# Refining a minibinder against an ANTAR domain protein

The target is an ANTAR domain-containing protein from Geodermatophilaceae: MSSSTLPRHRTRPRSASPTDAERVAALEAEVDQLRTAMASRACIEQATGILMLLTTCTDRAAFDLLAHISGHTHRKVRDIADELTRSASGVAELPADVCAILRDACPPGGR

The starting binder has 67 residues: MSRRERKQARRYRRAIRRILRDARRDGGASPAAIAQAFDLLLDFIDEHLGEPDEARELLDAIREAAR

Modelled complex:
Amino acid sequence: MSSSTLPRHRTRPRSASPTDAERVAALEAEVDQLRTAMASRACIEQATGILMLLTTCTDRAAFDLLAHISGHTHRKVRDIADELTRSASGVAELPADVCAILRDACPPGGR
Amino acid sequence: MSRRERKQARRYRRAIRRILRDARRDGGASPAAIAQAFDLLLDFIDEHLGEPDEARELLDAIREAAR
């Protein structure tokens, strides 16, 4: 039964496995993916907070609104969050379709 | 929502909950696990917007695990 396979150390090896450079590149790509994913958390939390302020609604309602805007405008949540952040900082105005949805969702003294 | 979209939604939901379950079993969610769960949640929203309450429940679960 069992046979052991010893790593060959002194045969005619060209390192057939991924090179160290390829391994480093793969690790760097993974780090970039994780960095992007961490930005996803910030994206959702910031957008939700801004929407709560703009529409005077609960955290849960603000998140539902964010998802609704994404589906209706065909914009990704990350892009909507960027627009909200830029608008909140005075750098840009919100796209008209996003503004229209927020106006309908926000009942400021009425509607 | 189509049958294909419902299957896709279930796959995302299961993937996120698996990440959170594994993190709880391992004594807490690492920042990387939380980040991956948020990234999947964004994809879930971007591809499947027919059930906002499911997305909200997933968000609540991720936030709870991140505390």

The site is mostly helical. The target offers nonpolar surface at Ile44, Phe63 and Val77, alongside charged residues such as Arg41, Glu45, Arg60 and Arg78. The binder meets it with helices 2 and 3.

All structures and outcomes here are computed rather than measured, and may be mistaken. Every mutation is made in the binder, starting from the best design so far, called the parent.

## 1. P52S+R56F

True or false: P52S+R56F weakens predicted binding?

Result: False, predicted binding is far stronger, and this design becomes the parent. In helix 3, Ser52 hydrogen-bonds to target Asp64, which proline only grazed. Phe56 gives up arginine's salt bridge to Asp64 but removes a positive charge beside target Arg60, and lies against Asp59, Arg60 and Phe63. Binder Asp53 also pairs with Arg60. Either mutation could account for the gain.

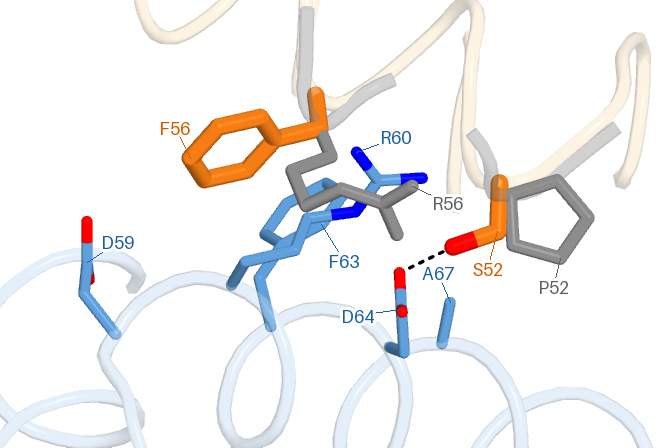
P52S+R56F near target Asp59, Arg60, Phe63 and Asp64, with old side chains gray, new ones orange and target residues blue. Only one of the repeated predictions is pictured each time, with dashes for its possible hydrogen bonds; the description keeps to bonds found in a majority of the models.

## 2. L42I

Should L42I be considered a gain-of-binding variant?

Result: Yes, it gains predicted binding and is carried forward. Ile42, in helix 2, retains leucine's contacts with target Cys43, Ile44, Val77 and Arg78, though not Ser40 in this model. No new contact explains the gain; its branching may simply fit better.

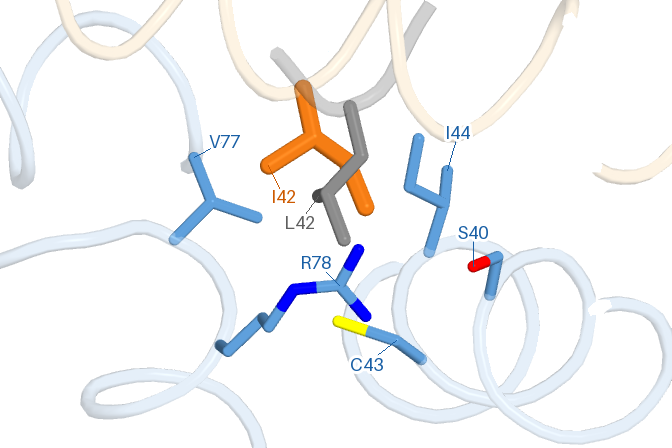
L42I among target Ser40, Cys43, Ile44, Val77 and Arg78.

## 3. F38I

What is your best estimate: does F38I strengthen, weaken or preserve binding?

Result: It greatly weakens predicted binding, so the parent stays. Phe38, in helix 2, rests against target Ser40, Arg41 and Ile44. With isoleucine, the binder cannot be placed reliably, perhaps because a shorter, branched chain cannot replace the broad ring.

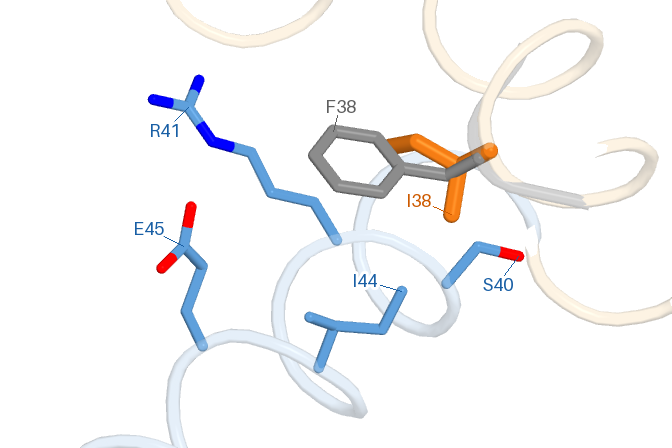
F38I overlaid on the parent's pose, beside target Ser40, Arg41, Ile44 and Glu45.

## 4. F38Y+L49P

Is F38Y+L49P likely to make the binder stickier toward the target?

Result: Yes, it is predicted to be stickier, and both mutations are kept. Tyr38 preserves the ring's contacts and adds a hydrogen bond to target Glu45. In the binder's loop, Pro49 meets target Gly71, whereas leucine had no lasting partner. This design alone cannot divide the credit.

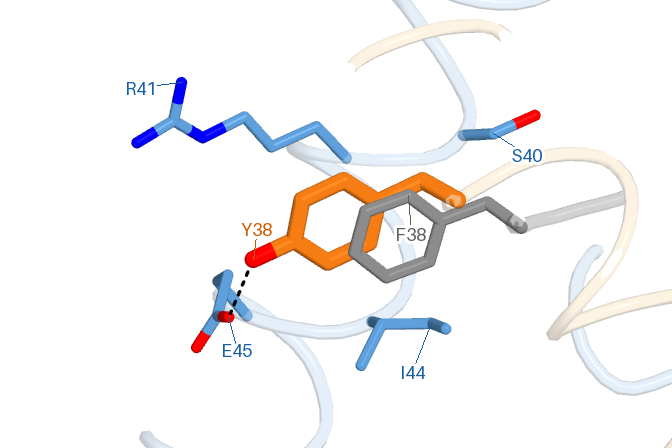
F38Y beside target Ser40, Arg41, Ile44 and Glu45.

## 5. I34V+Y38D

In the computational model, does I34V+Y38D tighten or loosen the complex?

Result: It loosens the modelled complex greatly and is dropped. Binder residue 34 only brushes target Arg41 either way. Asp38 forms a salt bridge with Arg41 but abandons target Ser40, Ile44 and Glu45, suggesting that a charge pair cannot repay the lost ring packing.

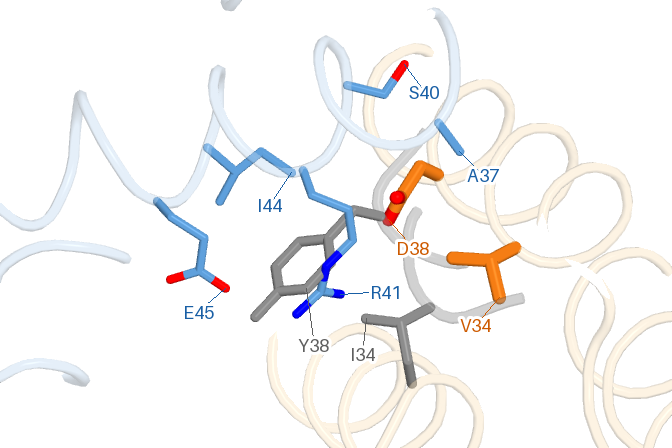
I34V+Y38D near target Ala37, Ser40, Arg41, Ile44 and Glu45.

## 6. P49F

Is the P49F variant likely to gain or lose affinity?

Result: It is predicted to lose affinity, so Pro49 stays. Phenylalanine loses the loop's contact with target Gly71 and finds no stable replacement. Proline's rigidity may help hold the loop against the target.

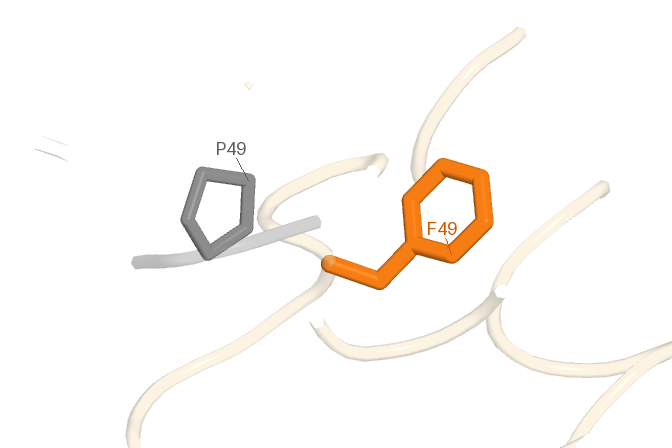
P49F, with the parent overlaid on the new pose and no target residue near enough to draw.

## 7. A32V+A35G+A55G

True or false: A32V+A35G+A55G makes a weaker binder?

Result: False, it is predicted to bind more strongly and becomes the parent. In helix 2, Val32 trades a faint touch on target Leu34 for packing against Gln33. Gly35 largely gives up alanine's contacts with target Ala37 and Met38, and Gly55, in helix 3, only skims target Phe63. These contacts do not clearly explain the gain.

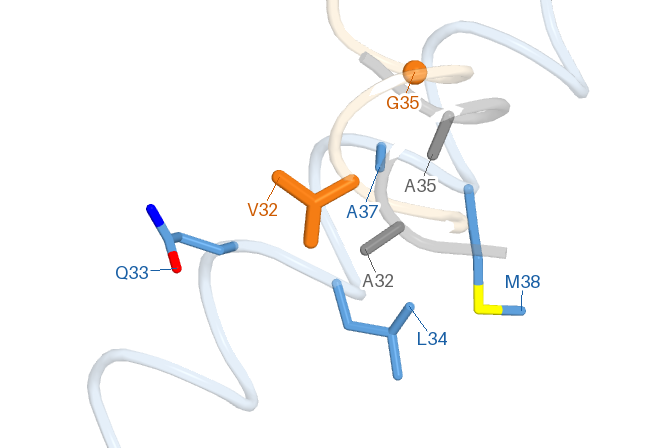
A32V+A35G near target Gln33, Leu34, Ala37 and Met38.

## 8. I34V+D53N

Should I34V+D53N count as a gain-of-binding variant?

Result: No, predicted binding is about the same, and the parent stands. Binder residue 34 remains marginal. Asn53 replaces a salt bridge to target Arg60 with a hydrogen bond, but also removes a negative charge near target Asp64. The effects may cancel.

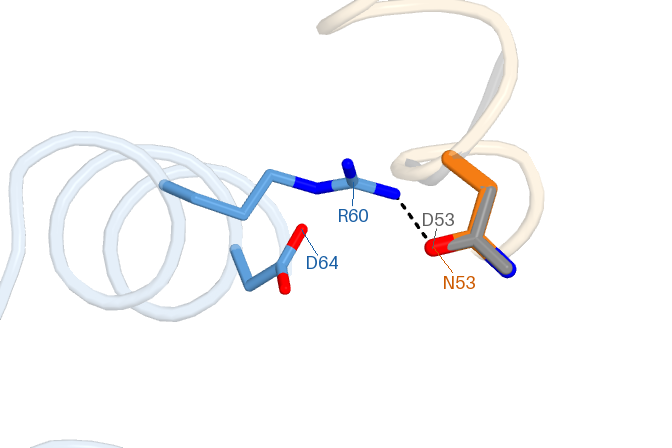
D53N beside target Arg60 and Asp64.

## 9. Y38R+P49L+R63I

Would you estimate that Y38R+P49L+R63I strengthens, weakens or preserves binding?

Result: It weakens binding severely, by this prediction, and is discarded. The binder gives up the Tyr38 ring, the proline against target Gly71, and Arg63's salt bridges to target Glu45 and Asp59. No dependable pose emerges, and no single mutation can be blamed.

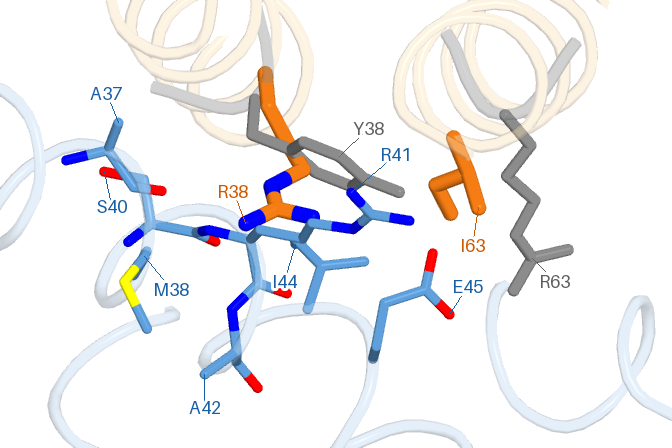
Y38R+R63I overlaid on the parent's pose, near target Ser40, Arg41, Ile44 and Glu45.

## 10. Y38I+G55A

Is Y38I+G55A likely to make the binder stickier?

Result: No, it is predicted to be far less sticky, and the parent remains. The binder's position is again uncertain. Since Ala55 was present in earlier parents, while isoleucine at 38 failed alone in design 3, ring loss is the likelier cause.

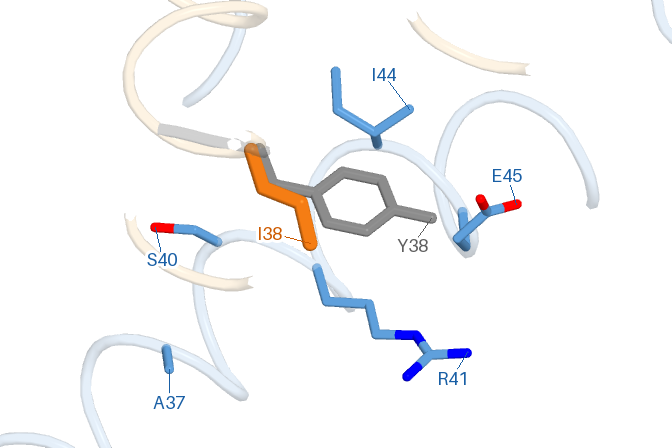
Y38I overlaid on the parent's pose, near target Ser40, Arg41, Ile44 and Glu45.

## 11. L59S

Does L59S tighten or loosen the modelled complex?

Result: Neither; predicted binding hardly changes, and Leu59 stays. This helix 3 leucine touches target Ile44 and Phe63, while serine reaches only Phe63. Tolerance of a small polar residue suggests that nonpolar bulk here contributes little.

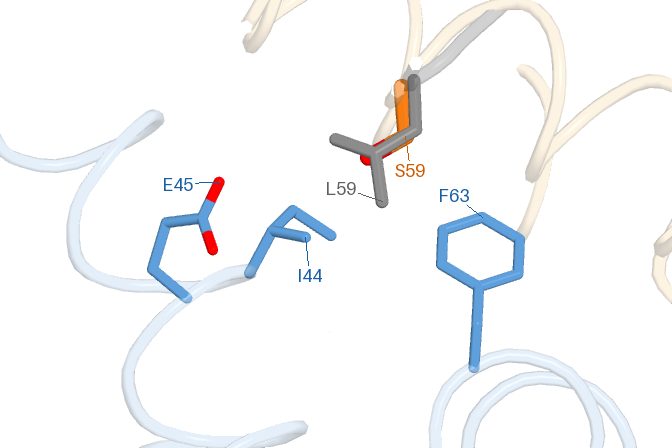
L59S near target Ile44, Glu45 and Phe63.

## 12. L41A+F56I

Would you expect L41A+F56I to gain or lose affinity?

Result: A large loss is predicted, and neither mutation is kept. Ala41, in helix 2, no longer reaches target Phe63. Ile56 still touches target Arg60 and Phe63 but exchanges Asp59 for Asp64. Binder Tyr38 and Ile42 both leave target Ser40, while salt bridges appear at target Lys76 and Arg78. Reduced bulk around Phe63 may let the binder shift into a poorer fit.

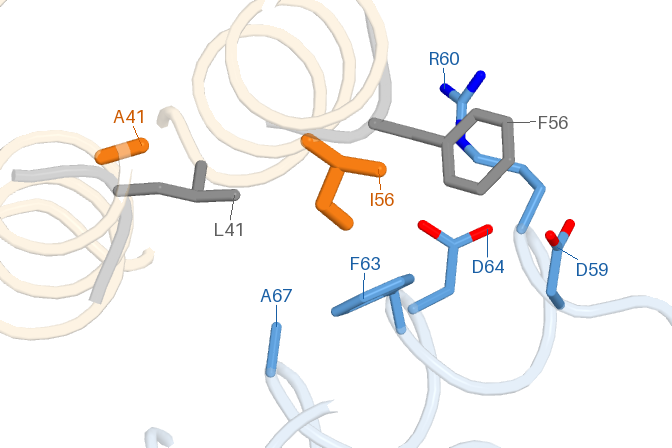
L41A+F56I near target Asp59, Arg60, Phe63, Asp64 and Ala67.

## 13. D46E+R63D

True or false: D46E+R63D weakens binding?

Result: True, predicted binding is weaker, so the parent holds. Glu46, in helix 2, keeps aspartate's hydrogen bond to the backbone of target Val77. In helix 3, Asp63 loses arginine's salt bridges and puts a negative charge near target Glu45. Binder Tyr38 also loses hold of target Ile44 and Glu45. The charge reversal seems the likelier cause, though it is not tested alone.

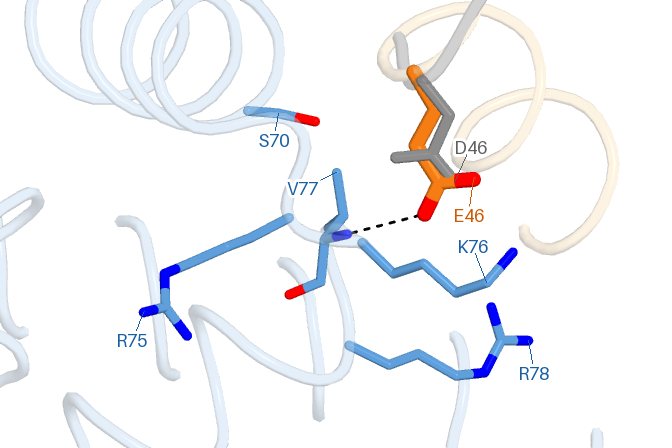
D46E near target Ser70, Arg75, Lys76, Val77 and Arg78.

## 14. F56R

Should F56R be considered a gain-of-binding variant?

Result: No, the predicted effect is neutral, and Phe56 stays. Arginine loses target Asp59 but still lies against Arg60 and Phe63, probably using its long carbon chain. The ring appears dispensable here, which hints that Ser52 mattered in design 1, although the surrounding sequence has since changed.

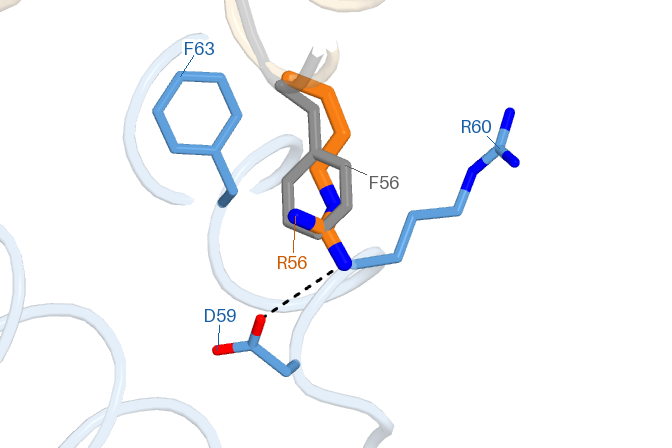
F56R beside target Asp59, Arg60 and Phe63.

## 15. D39Q

By your best estimate, does D39Q strengthen, weaken or preserve binding?

Result: It preserves predicted binding, and the parent is retained. Gln39, in helix 2, exchanges a salt bridge with target Arg78 for glancing contacts with Thr36, Ala37, Ser40 and Arg78. That bridge seems to add little, perhaps because water competes for the charges.

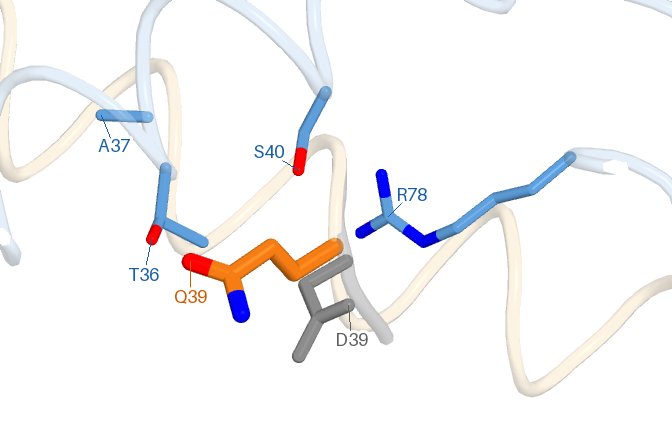
D39Q near target Thr36, Ala37, Ser40 and Arg78.

## 16. Y38F

Is Y38F likely to make the binder stickier?

Result: No, predicted stickiness is essentially unchanged, and Tyr38 stays. Phenylalanine loses the hydrogen bond to target Glu45 but still covers Ser40, Arg41 and Ile44. The ring therefore seems to matter more than the hydroxyl. Together with design 6, this points toward Pro49 as the source of design 4's gain.

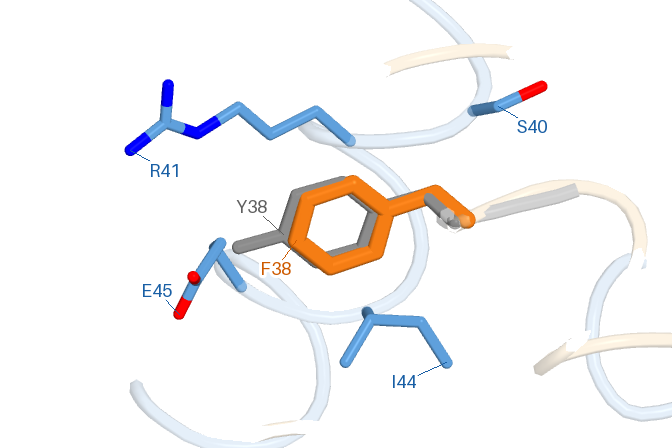
Y38F beside target Ser40, Arg41, Ile44 and Glu45.

## 17. Y38K+D53S

In the model, does Y38K+D53S tighten or loosen the complex?

Result: The modelled complex is much looser, and the design is set aside. Lys38 pairs with target Glu45 and hydrogen-bonds to the Arg41 backbone, yet loses Ser40 and Ile44. Ser53 hydrogen-bonds to target Arg60, as the tolerated Asn53 did, so suspicion again falls on the missing ring.

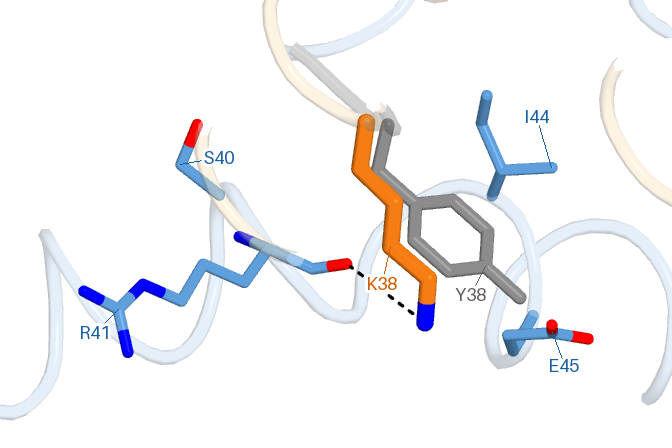
Y38K beside target Ser40, Arg41, Ile44 and Glu45.

## 18. L41F+I42V

Is the L41F+I42V variant likely to gain or lose affinity?

Result: It is expected to lose affinity, and the parent stays. Phe41 keeps target Phe63 and adds Ile44, while the shorter Val42 loses target Ser40 and Cys43. Valine may underfill its space, or the larger ring may disturb nearby packing; this design cannot distinguish the two.

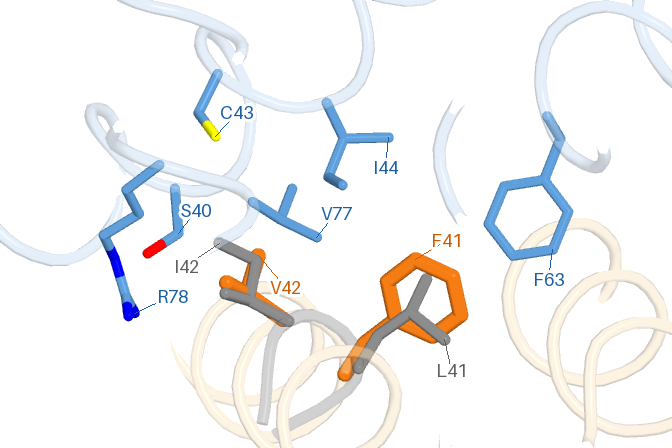
L41F+I42V among target Ser40, Cys43, Ile44, Phe63, Val77 and Arg78.

## What this target wants

The best is design 7, carrying A32V+A35G+F38Y+L42I+L49P+P52S+A55G+R56F. It is predicted to bind far better than the start, with a confidently modelled interface.

Its sequence is: MSRRERKQARRYRRAIRRILRDARRDGGASPVAIGQAYDLLIDFIDEHPGESDEGFELLDAIREAAR

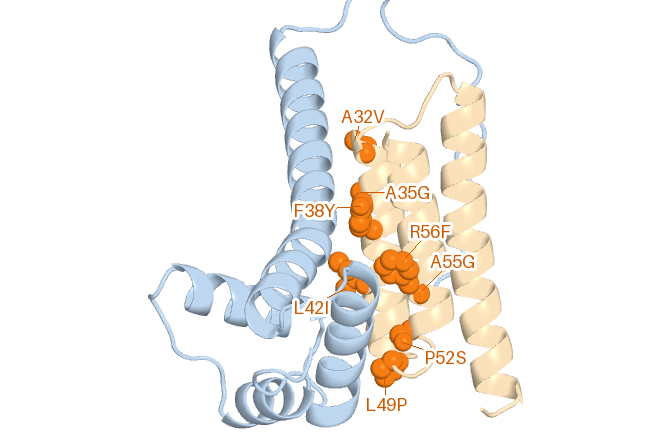
The final complex, with the target pale blue, the binder pale orange and side chains that differ from the start as orange spheres.

Above all, the predictions favor an aromatic ring at binder position 38, either phenylalanine or tyrosine, over target Ser40, Arg41 and Ile44. They also favor isoleucine at 42 against target Cys43, Ile44 and Val77, and proline at 49 beside target Gly71.

Combined mutations give less certain support to binder Leu41 against target Phe63, binder Ser52 bonding to target Asp64, and binder Arg63 facing target Glu45 and Asp59. Binder positions 39, 53 and 59 tolerate the uncharged polar replacements Gln, Asn and Ser, respectively, and 56 accepts phenylalanine or arginine.

The predictions argue against isoleucine or charged residues at 38, even ones that form salt bridges, and against phenylalanine at 49. They also discourage shrinking 41 and 56 together and, more tentatively, placing a negative charge at 63.